# Reading a nanobody interface on a DUF7683 protein

The surface this nanobody covers is made of strands, loops and a little helix, dotted with tyrosines and acidic side chains. It belongs to the target, a DUF7683 domain-containing protein from Pseudomonadaceae. All structures and effects described here come from computational prediction, and real binding may differ.

Target sequence: MNYVIEAFDKNTEALVFEIAIPDGNFESLKAIMGWSSIEESYYGYDLDRPKLSKLEALLGRDIFDPRYDFQLGCYD

Starting nanobody: QVQLVESGGGLVQAEGSLRLSCLVSGDVPELYNIGWYRQAPGKQREFVARIGYGDSIKYADSVRGRFTISKDNSKKTLYLQMGSLQPEDTAVYYCRLGYRGNYWGQGTQVTVSS

Backbone model:
């Protein structure tokens, strides 16, 4: 499974950019998202500021920008 | 594999009502992160309504109070009850599901005449 942070413009709702989450981070994602099982990870989720901040720490980079709404997506 | 098929579109007079359906086929345990988008001629596709994980519901401001999103998980069907329709609601309406990918239906045309 491939997990991706997706940024959407708040005004146009267009996808502006994506950040892939590197392989080997599933247990960290599970903890951040509060998932009980891998099956819950198959859906997309809106990311609030606390969850986005934890993802920033995991990836070692700043991501937040008030112009965007962020989601975590799951792809085969 | 997942497929989405919309139905229920048509021609309706202003202030009228329509109910759209989206049938989901494939191995999807629960209808979450599923919603409606629309695209009018010459415009970008825009969000209408979504059921998020855990049955949270979100509407675009332009439709709040007039449209109602709902689902019947046993029938694998998403609905959009559209009321107080105006000519500005004329568009192709698409169902979208985010589950191990991003799936779109083919769309159903809604035309609101004055």
């Amino acid at each position: 499974m491939n997990y991706v942070i997706e940024a959407f413009d708040k005004n146009t709702e267009a996808l502006v950019f994506e950040i892939a989450i590197p392989d080997g981070n599933f247990e960290s994602l599970k903890a951040i998202m509060g998932w009980s099982s891998i099956e819950e990870s198959y859906y997309g989720y809106d990311l609030d500021r606390p969850k986005l901040s934890k993802l920033e720490a995991l990836l070692g980079r700043d991501i937040f920008d008030p112009r965007y709404d962020f989601q975590l997506g799951c792809y085969d | 594999q997942v497929q989405l098929v919309e139905s229920g579109g048509g021609l309706v007079q202003a202030e009228g009502s329509l109910r759209l359906s989206c049938l989901v086929s494939g191995d999807v345990p629960e209808l979450y992160n599923i919603g409606w988008y629309r695209q009018a001629p010459g415009k970008q596709r825009e969000f209408v309504a979504r059921i998020g994980y855990g049955d949270s519901i979100k509407y675009a401001d332009s439709v709040r109070g007039r449209f109602t999103i709902s689902k019947d998980n046993s029938k694998k069907t998403l609905y959009l009850q559209m009321g107080s329709l105006q000519p500005e609601d004329t568009a192709v309406y698409y169902c979208r599901l985010g589950y191990r990918g991003n799936y779109w239906g083919q769309g159903t045309q809604v035309t609101v005449s004055s």

Residues are numbered sequentially along each chain. Every mutation is in the binder, and each round is compared with the parent sequence, the best design up to that point.

## Round 1: R100H

In CDR3, R100 rests against target M1, Y42 and D76, with a backbone hydrogen bond to Y42 and a salt bridge to D76. Does R100H improve or worsen binding?

It worsens predicted binding sharply, and the binder can no longer be placed with confidence. Histidine, shorter and mostly uncharged, probably cannot replace the salt bridge. The parent keeps R100.

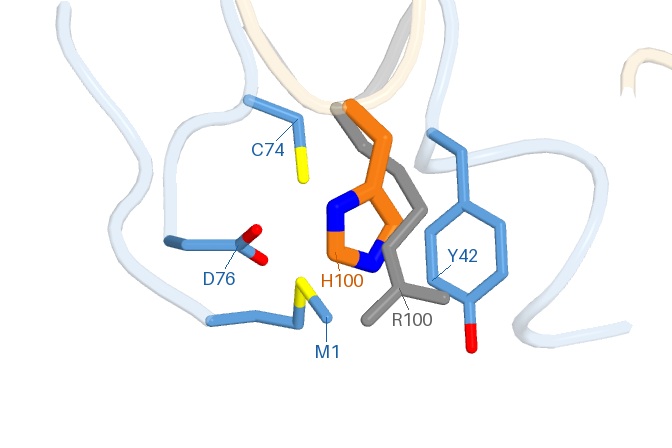
R100H near target M1, Y42, C74 and D76, with the old side chain gray, the new one orange and target residues blue. The close-ups each come from a single predicted structure, whose polar contacts are dashed; a bond that most other predictions lack is treated as absent in the text.

## Round 2: G98H

G98 in CDR3 makes a backbone hydrogen bond with target G44. Is it true that G98H would impair recognition?

No, predicted recognition improves. Histidine contacts target Y43, G44, G73 and Y75 and hydrogen-bonds to the C74 backbone, while binder E30 settles against target Y43. The polar ring seems to fill space that glycine leaves empty. G98H joins the parent.

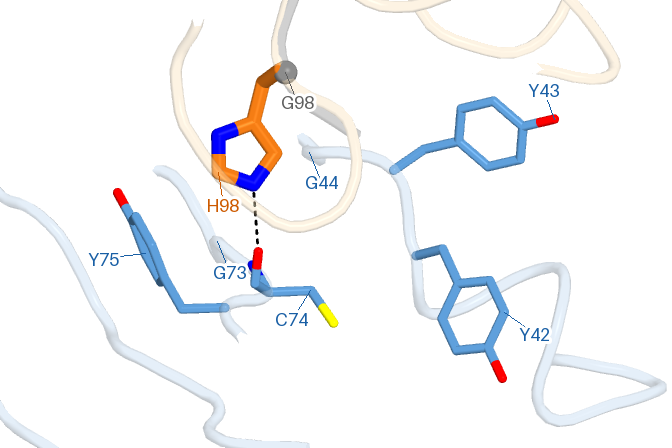
G98H among target Y43, G44, G73, C74 and Y75.

## Round 3: N102Y

N102, also in CDR3, hydrogen-bonds to target Y75. How does N102Y affect recognition?

Recognition is predicted to improve. Tyrosine lies against target Y75 and hydrogen-bonds to E6 and Q71, so it likely helps by combining a broad ring with a far-reaching hydroxyl. Binder N33 and Y37 also gain hydrogen bonds, to target Q71 and E13 respectively. N102Y is carried forward.

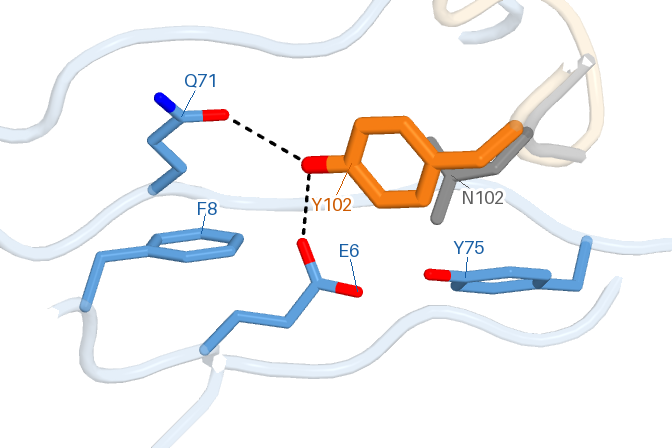
N102Y with target E6, F8, Q71 and Y75.

## Round 4: Y53R

Y53 in CDR2 leans on target Y43 and Y45. Will Y53R strengthen or weaken binding?

Modelled binding weakens greatly. Arginine forms a salt bridge with target E40 and touches and hydrogen-bonds to Y45, but leaves Y43. Binder F47 also loses its backbone bond to target N11. The new charge pair apparently cannot make up for the aromatic ring, and Y53 stays.

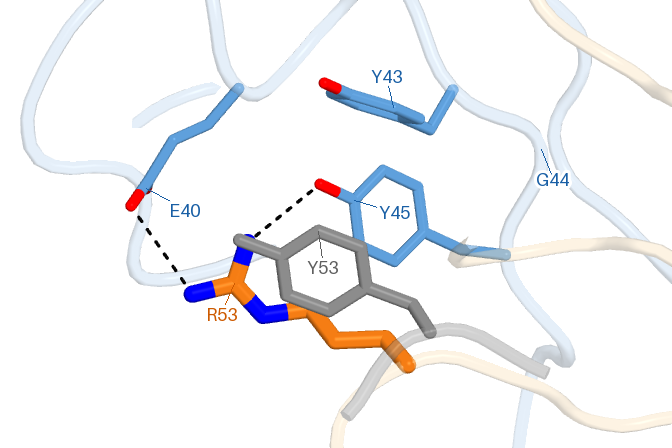
Y53R beside target E40, Y43 and Y45.

## Round 5: R50F

R50 in CDR2 forms salt bridges with target E13 and D46. Suppose someone says R50F would impair recognition. Is that so?

Yes, the predicted loss is large. Phenylalanine finds no lasting contact, and binder Y37 and R96 lose their bonds to target E13. This acidic patch probably needs a positive partner, so R50 remains.

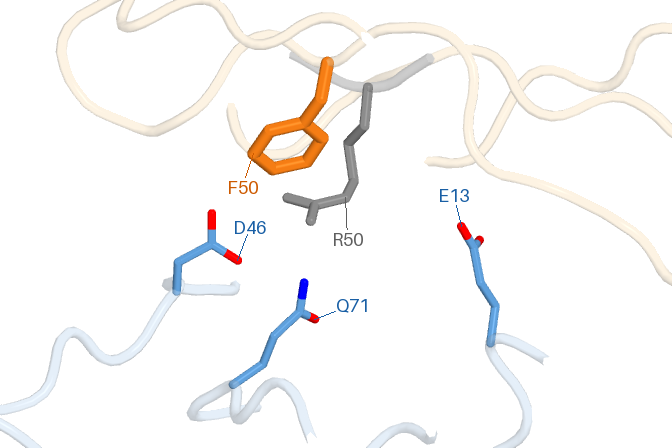
R50F facing target E13, D46 and Q71.

## Round 6: Y32L and G101L

Y32 in CDR1 sits against target Y43, and G101 in CDR3 shares a backbone hydrogen bond with target C74. What do Y32L and G101L together do to recognition?

Predicted recognition suffers badly, and no reliable binding arrangement emerges. Losing a ring at 32 or adding bulk at 101 could be responsible, but this round cannot separate them. Neither is kept.

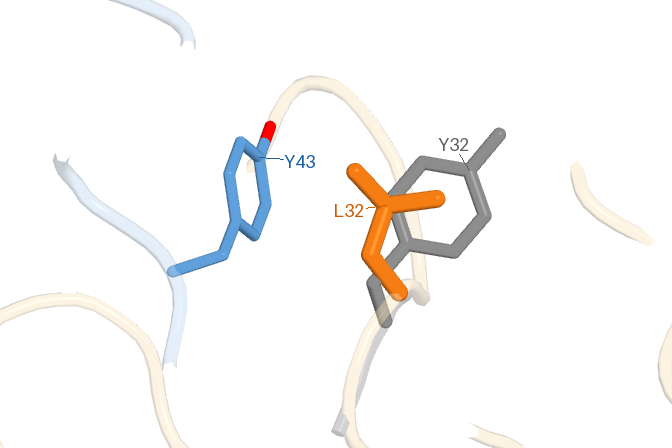
Y32L next to target Y43.

## Round 7: Y53F

Binder Y53 contacts target Y43 and Y45. Can you tell whether Y53F, which removes only its hydroxyl, helps or harms binding?

It harms predicted binding, though less than arginine does. The ring now touches target E40 and Y45, and binder N33, Y37 and F47 lose hydrogen bonds. The hydroxyl has no evident bond of its own, so the contacts explain this only partly. Tyrosine stays.

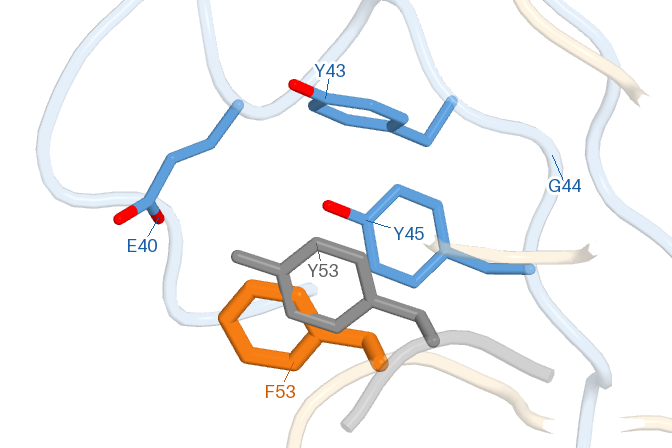
Y53F near target E40, Y43 and Y45.

## Round 8: G101F

Binder G101 holds target C74 backbone to backbone. True or false: G101F would impair recognition?

True, and severely so in the prediction. Phenylalanine only grazes target C74, the backbone bond disappears, and binder N33 loses its bond to target Q71. Such a close approach probably leaves no room for a large side chain, which would also fit round 6. The parent retains G101.

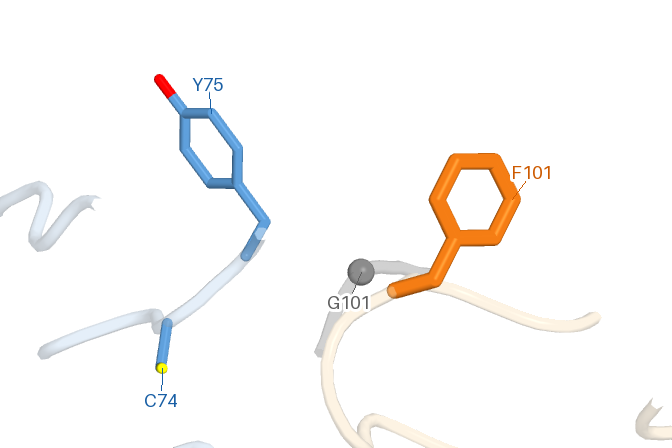
G101F alongside target C74 and Y75.

## Round 9: E30R

E30 in CDR1 rests on target Y43 and hydrogen-bonds to it through its own backbone. What effect does the charge reversal E30R have?

Predicted recognition looks essentially the same. Arginine gives up the packing but keeps the backbone bond, suggesting that the sign of the charge matters little here. The parent is unchanged.

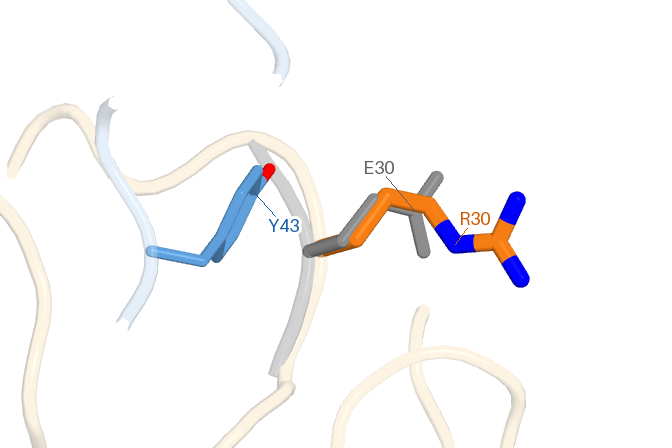
E30R at target Y43.

## Round 10: E30D and Y32F

Binder E30 and Y32 both touch target Y43, with E30 adding its backbone bond. Does pairing E30D with Y32F improve or worsen binding?

It improves predicted binding. D30 preserves both contacts, and F32 reaches target Y45 as well as Y43. Binder K58 gains contacts with target K10 and E13, while binder Y37 lets go of E13 and F47 of N11. Wider aromatic packing may help, but neither mutation can be credited alone. Both enter the parent.

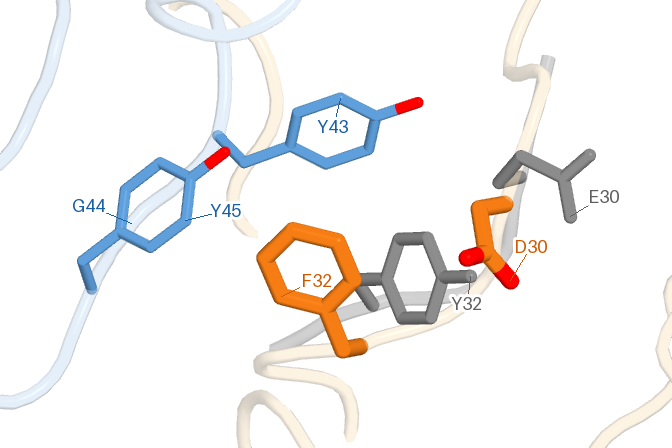
E30D and Y32F around target Y43, G44 and Y45.

## Round 11: D30G

Binder D30 now supplies the backbone bond and packing at target Y43. Would you agree that D30G impairs recognition?

The prediction says it does, heavily. Glycine hardly meets target Y43, the backbone bond goes, and binder F32 slips off target Y45. Since glutamate, arginine and aspartate all support that bond, glycine may make the loop too flexible to hold it. D30 stays.

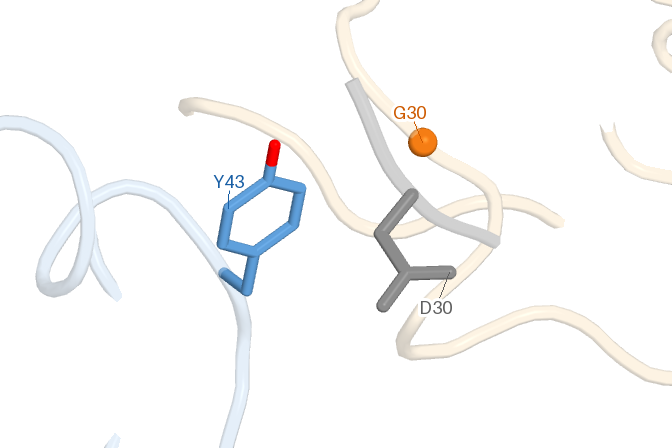
D30G beside target Y43.

## Round 12: H98V

Binder H98 touches target Y43, G44, G73 and Y75 and bonds to the C74 backbone. How does recognition respond to H98V?

It falls steeply in the model. Valine contacts only target G44, and binder R50 loses its salt bridge to target E13. A short, branched, nonpolar side chain seems unable to match histidine's reach or hydrogen bonding. H98 is retained.

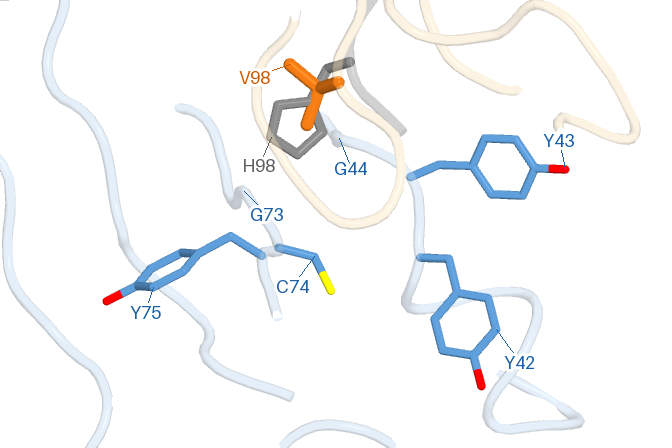
H98V among target Y43, G44, G73, C74 and Y75.

## Round 13: Y99L

Y99 in CDR3 lies against target Y42 and Y43. Is binding better or worse with Y99L?

Predicted binding is much worse. Leucine touches the same two tyrosines, so the contacts alone do not explain the drop. A flat ring may fit them better than a branched chain does. Y99 remains.

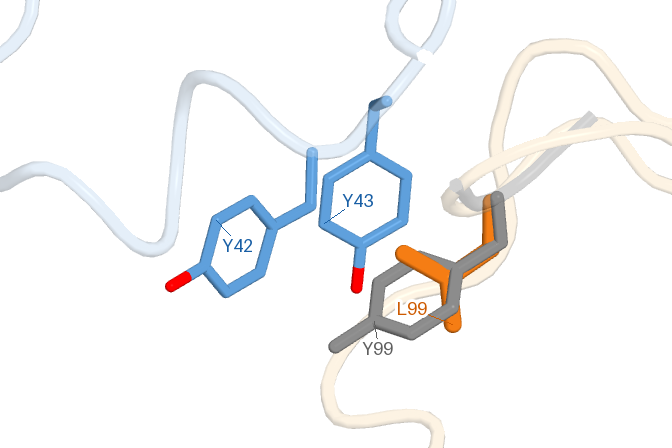
Y99L against target Y42 and Y43.

## Round 14: Y53W and S56I

In CDR2, Y53 now rests on target Y45, and S56 just brushes target D46. Is it true that Y53W with S56I would impair recognition?

Yes, predicted recognition declines. Tryptophan spreads over target E40, Y43 and Y45, while isoleucine makes no stable contact. Binder F32 loses target Y45, and binder K58 its bond to target K10. The larger ring may displace its neighbours, though either mutation could be responsible. Both are dropped.

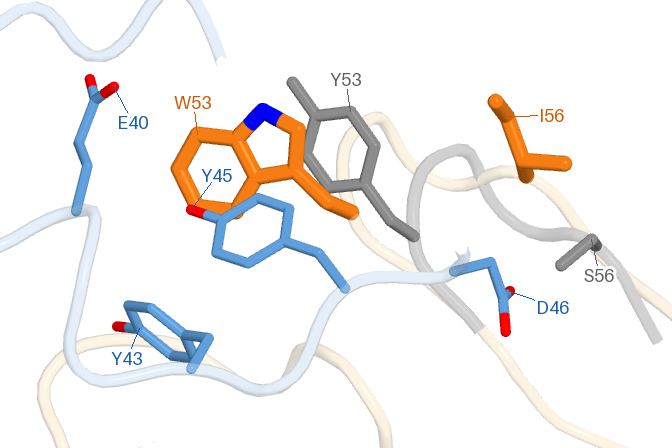
Y53W and S56I with target E40, Y43, Y45 and D46.

## Round 15: R50S and Y102P

Binder R50 bridges target E13 and D46, while binder Y102 bonds to target E6 and rests on Y75. What happens to recognition with R50S and Y102P?

It is expected to suffer greatly. Serine has no consistent partner, and proline scarcely reaches target Y75. Binder K58 picks up a salt bridge to target D46, apparently too little to compensate. Both losses plausibly contribute, and the parent stands.

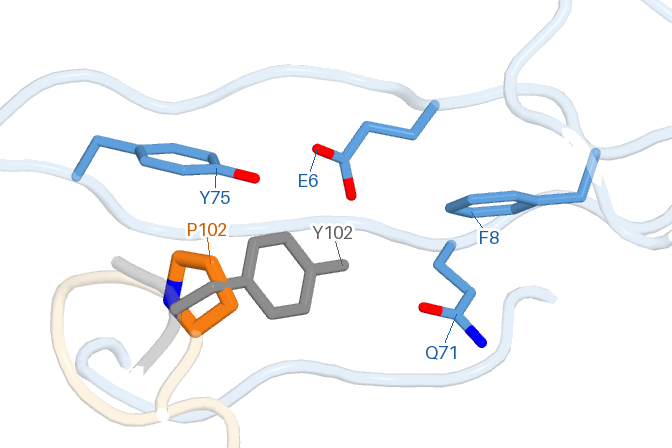
Y102P near target E6, Q71 and Y75.

## Round 16: Y102E

Binder Y102 again starts with its hydrogen bond to target E6 and its ring on Y75. Does Y102E raise or lower affinity?

It lowers predicted affinity substantially. Glutamate loses both contacts and puts a negative charge close to target E6. Repulsion probably compounds the loss of the ring, so Y102 stays.

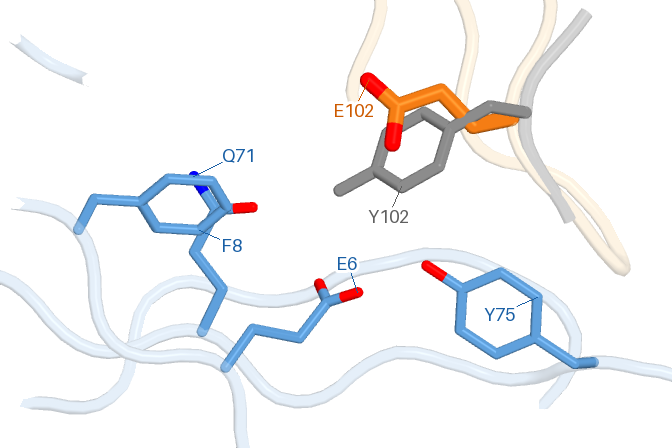
Y102E with target E6, Q71 and Y75.

## Round 17: Y53N and H98I

Binder Y53 touches target Y45, and binder H98 spans target Y43, G44, G73, C74 and Y75. True or false: Y53N with H98I would impair recognition?

True, by a wide predicted margin. Asparagine keeps target Y45 and bonds to the D46 backbone. Isoleucine keeps target Y43, G44 and G73 but loses C74 and Y75. The lost histidine bond may matter, as with valine, but so may the missing ring at 53. Neither mutation is adopted.

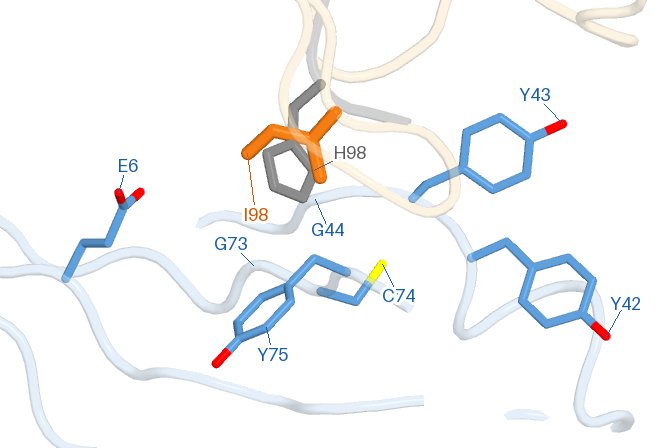
H98I among target Y43, G44, G73, C74 and Y75.

## Round 18: K58E and H98S

K58 in CDR2 forms salt bridges with target E13 and D69 and bonds to the K10 backbone. Binder H98 lies between target Y43 and Y75. How do K58E and H98S affect recognition?

Computed recognition drops sharply. Glutamate loses lysine's contacts and sits near the like charge of target D46, while serine only hydrogen-bonds to target G44. Repulsion and lost packing are both likely, in unknown shares. The parent keeps K58 and H98.

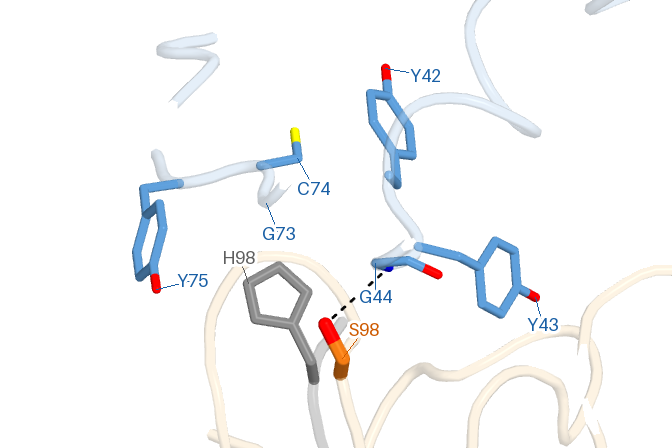
H98S near target Y43, G44, C74 and Y75.

## Round 19: R50T and Y102P

Binder R50 pairs with target E13 and D46, and binder Y102 contacts target E6 and Y75. Do R50T and Y102P together improve or worsen binding?

They worsen predicted binding markedly. Threonine holds no target residue steadily, and proline makes only glancing contact with target Y75. As in round 15, a new salt bridge from binder K58 to target D46 seems unable to offset the losses. Both mutations are discarded.

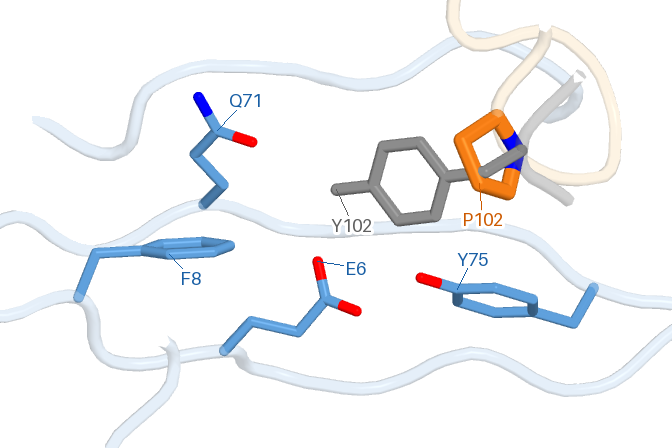
Y102P beside target E6, F8, Q71 and Y75.

## What this target wants

The best design is the parent from round 10, carrying E30D, Y32F, G98H and N102Y. It is predicted to bind far better than the starting nanobody, with a confidently modelled interface.

Final sequence: QVQLVESGGGLVQAEGSLRLSCLVSGDVPDLFNIGWYRQAPGKQREFVARIGYGDSIKYADSVRGRFTISKDNSKKTLYLQMGSLQPEDTAVYYCRLHYRGYYWGQGTQVTVSS

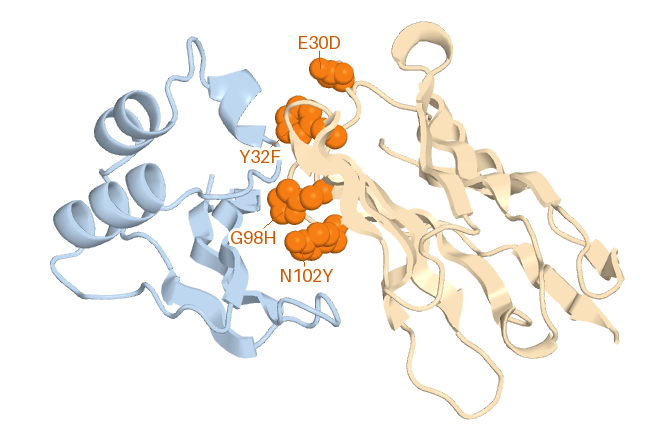
The final complex, with the target pale blue, the binder pale orange and the side chains that differ from the start as orange spheres.

The predictions favor a CDR3 that fits closely between target Y42–G44 and G73–D76. That means histidine at 98 for packing and a bond to the target backbone, tyrosine at 99, arginine at 100 for target D76, glycine at 101 for the approach to target C74, and tyrosine at 102 for target E6 and Y75.

Over target Y43 and Y45, they favor an aromatic ring at binder position 32 and tyrosine specifically at 53. Position 30 tolerates either charge, apparently provided that its backbone bond survives. Facing acidic target E13, D46 and D69, they favor positive side chains: arginine at 50 and, on evidence from a paired mutation only, lysine at 58.

The predictions argue against glycine at 30, bulk at 101, aliphatic replacements for the rings at 98 and 99, and negative charges beside the target's acidic residues. An added salt bridge or hydrogen bond is no guarantee of better predicted binding when it comes at the cost of contacts elsewhere.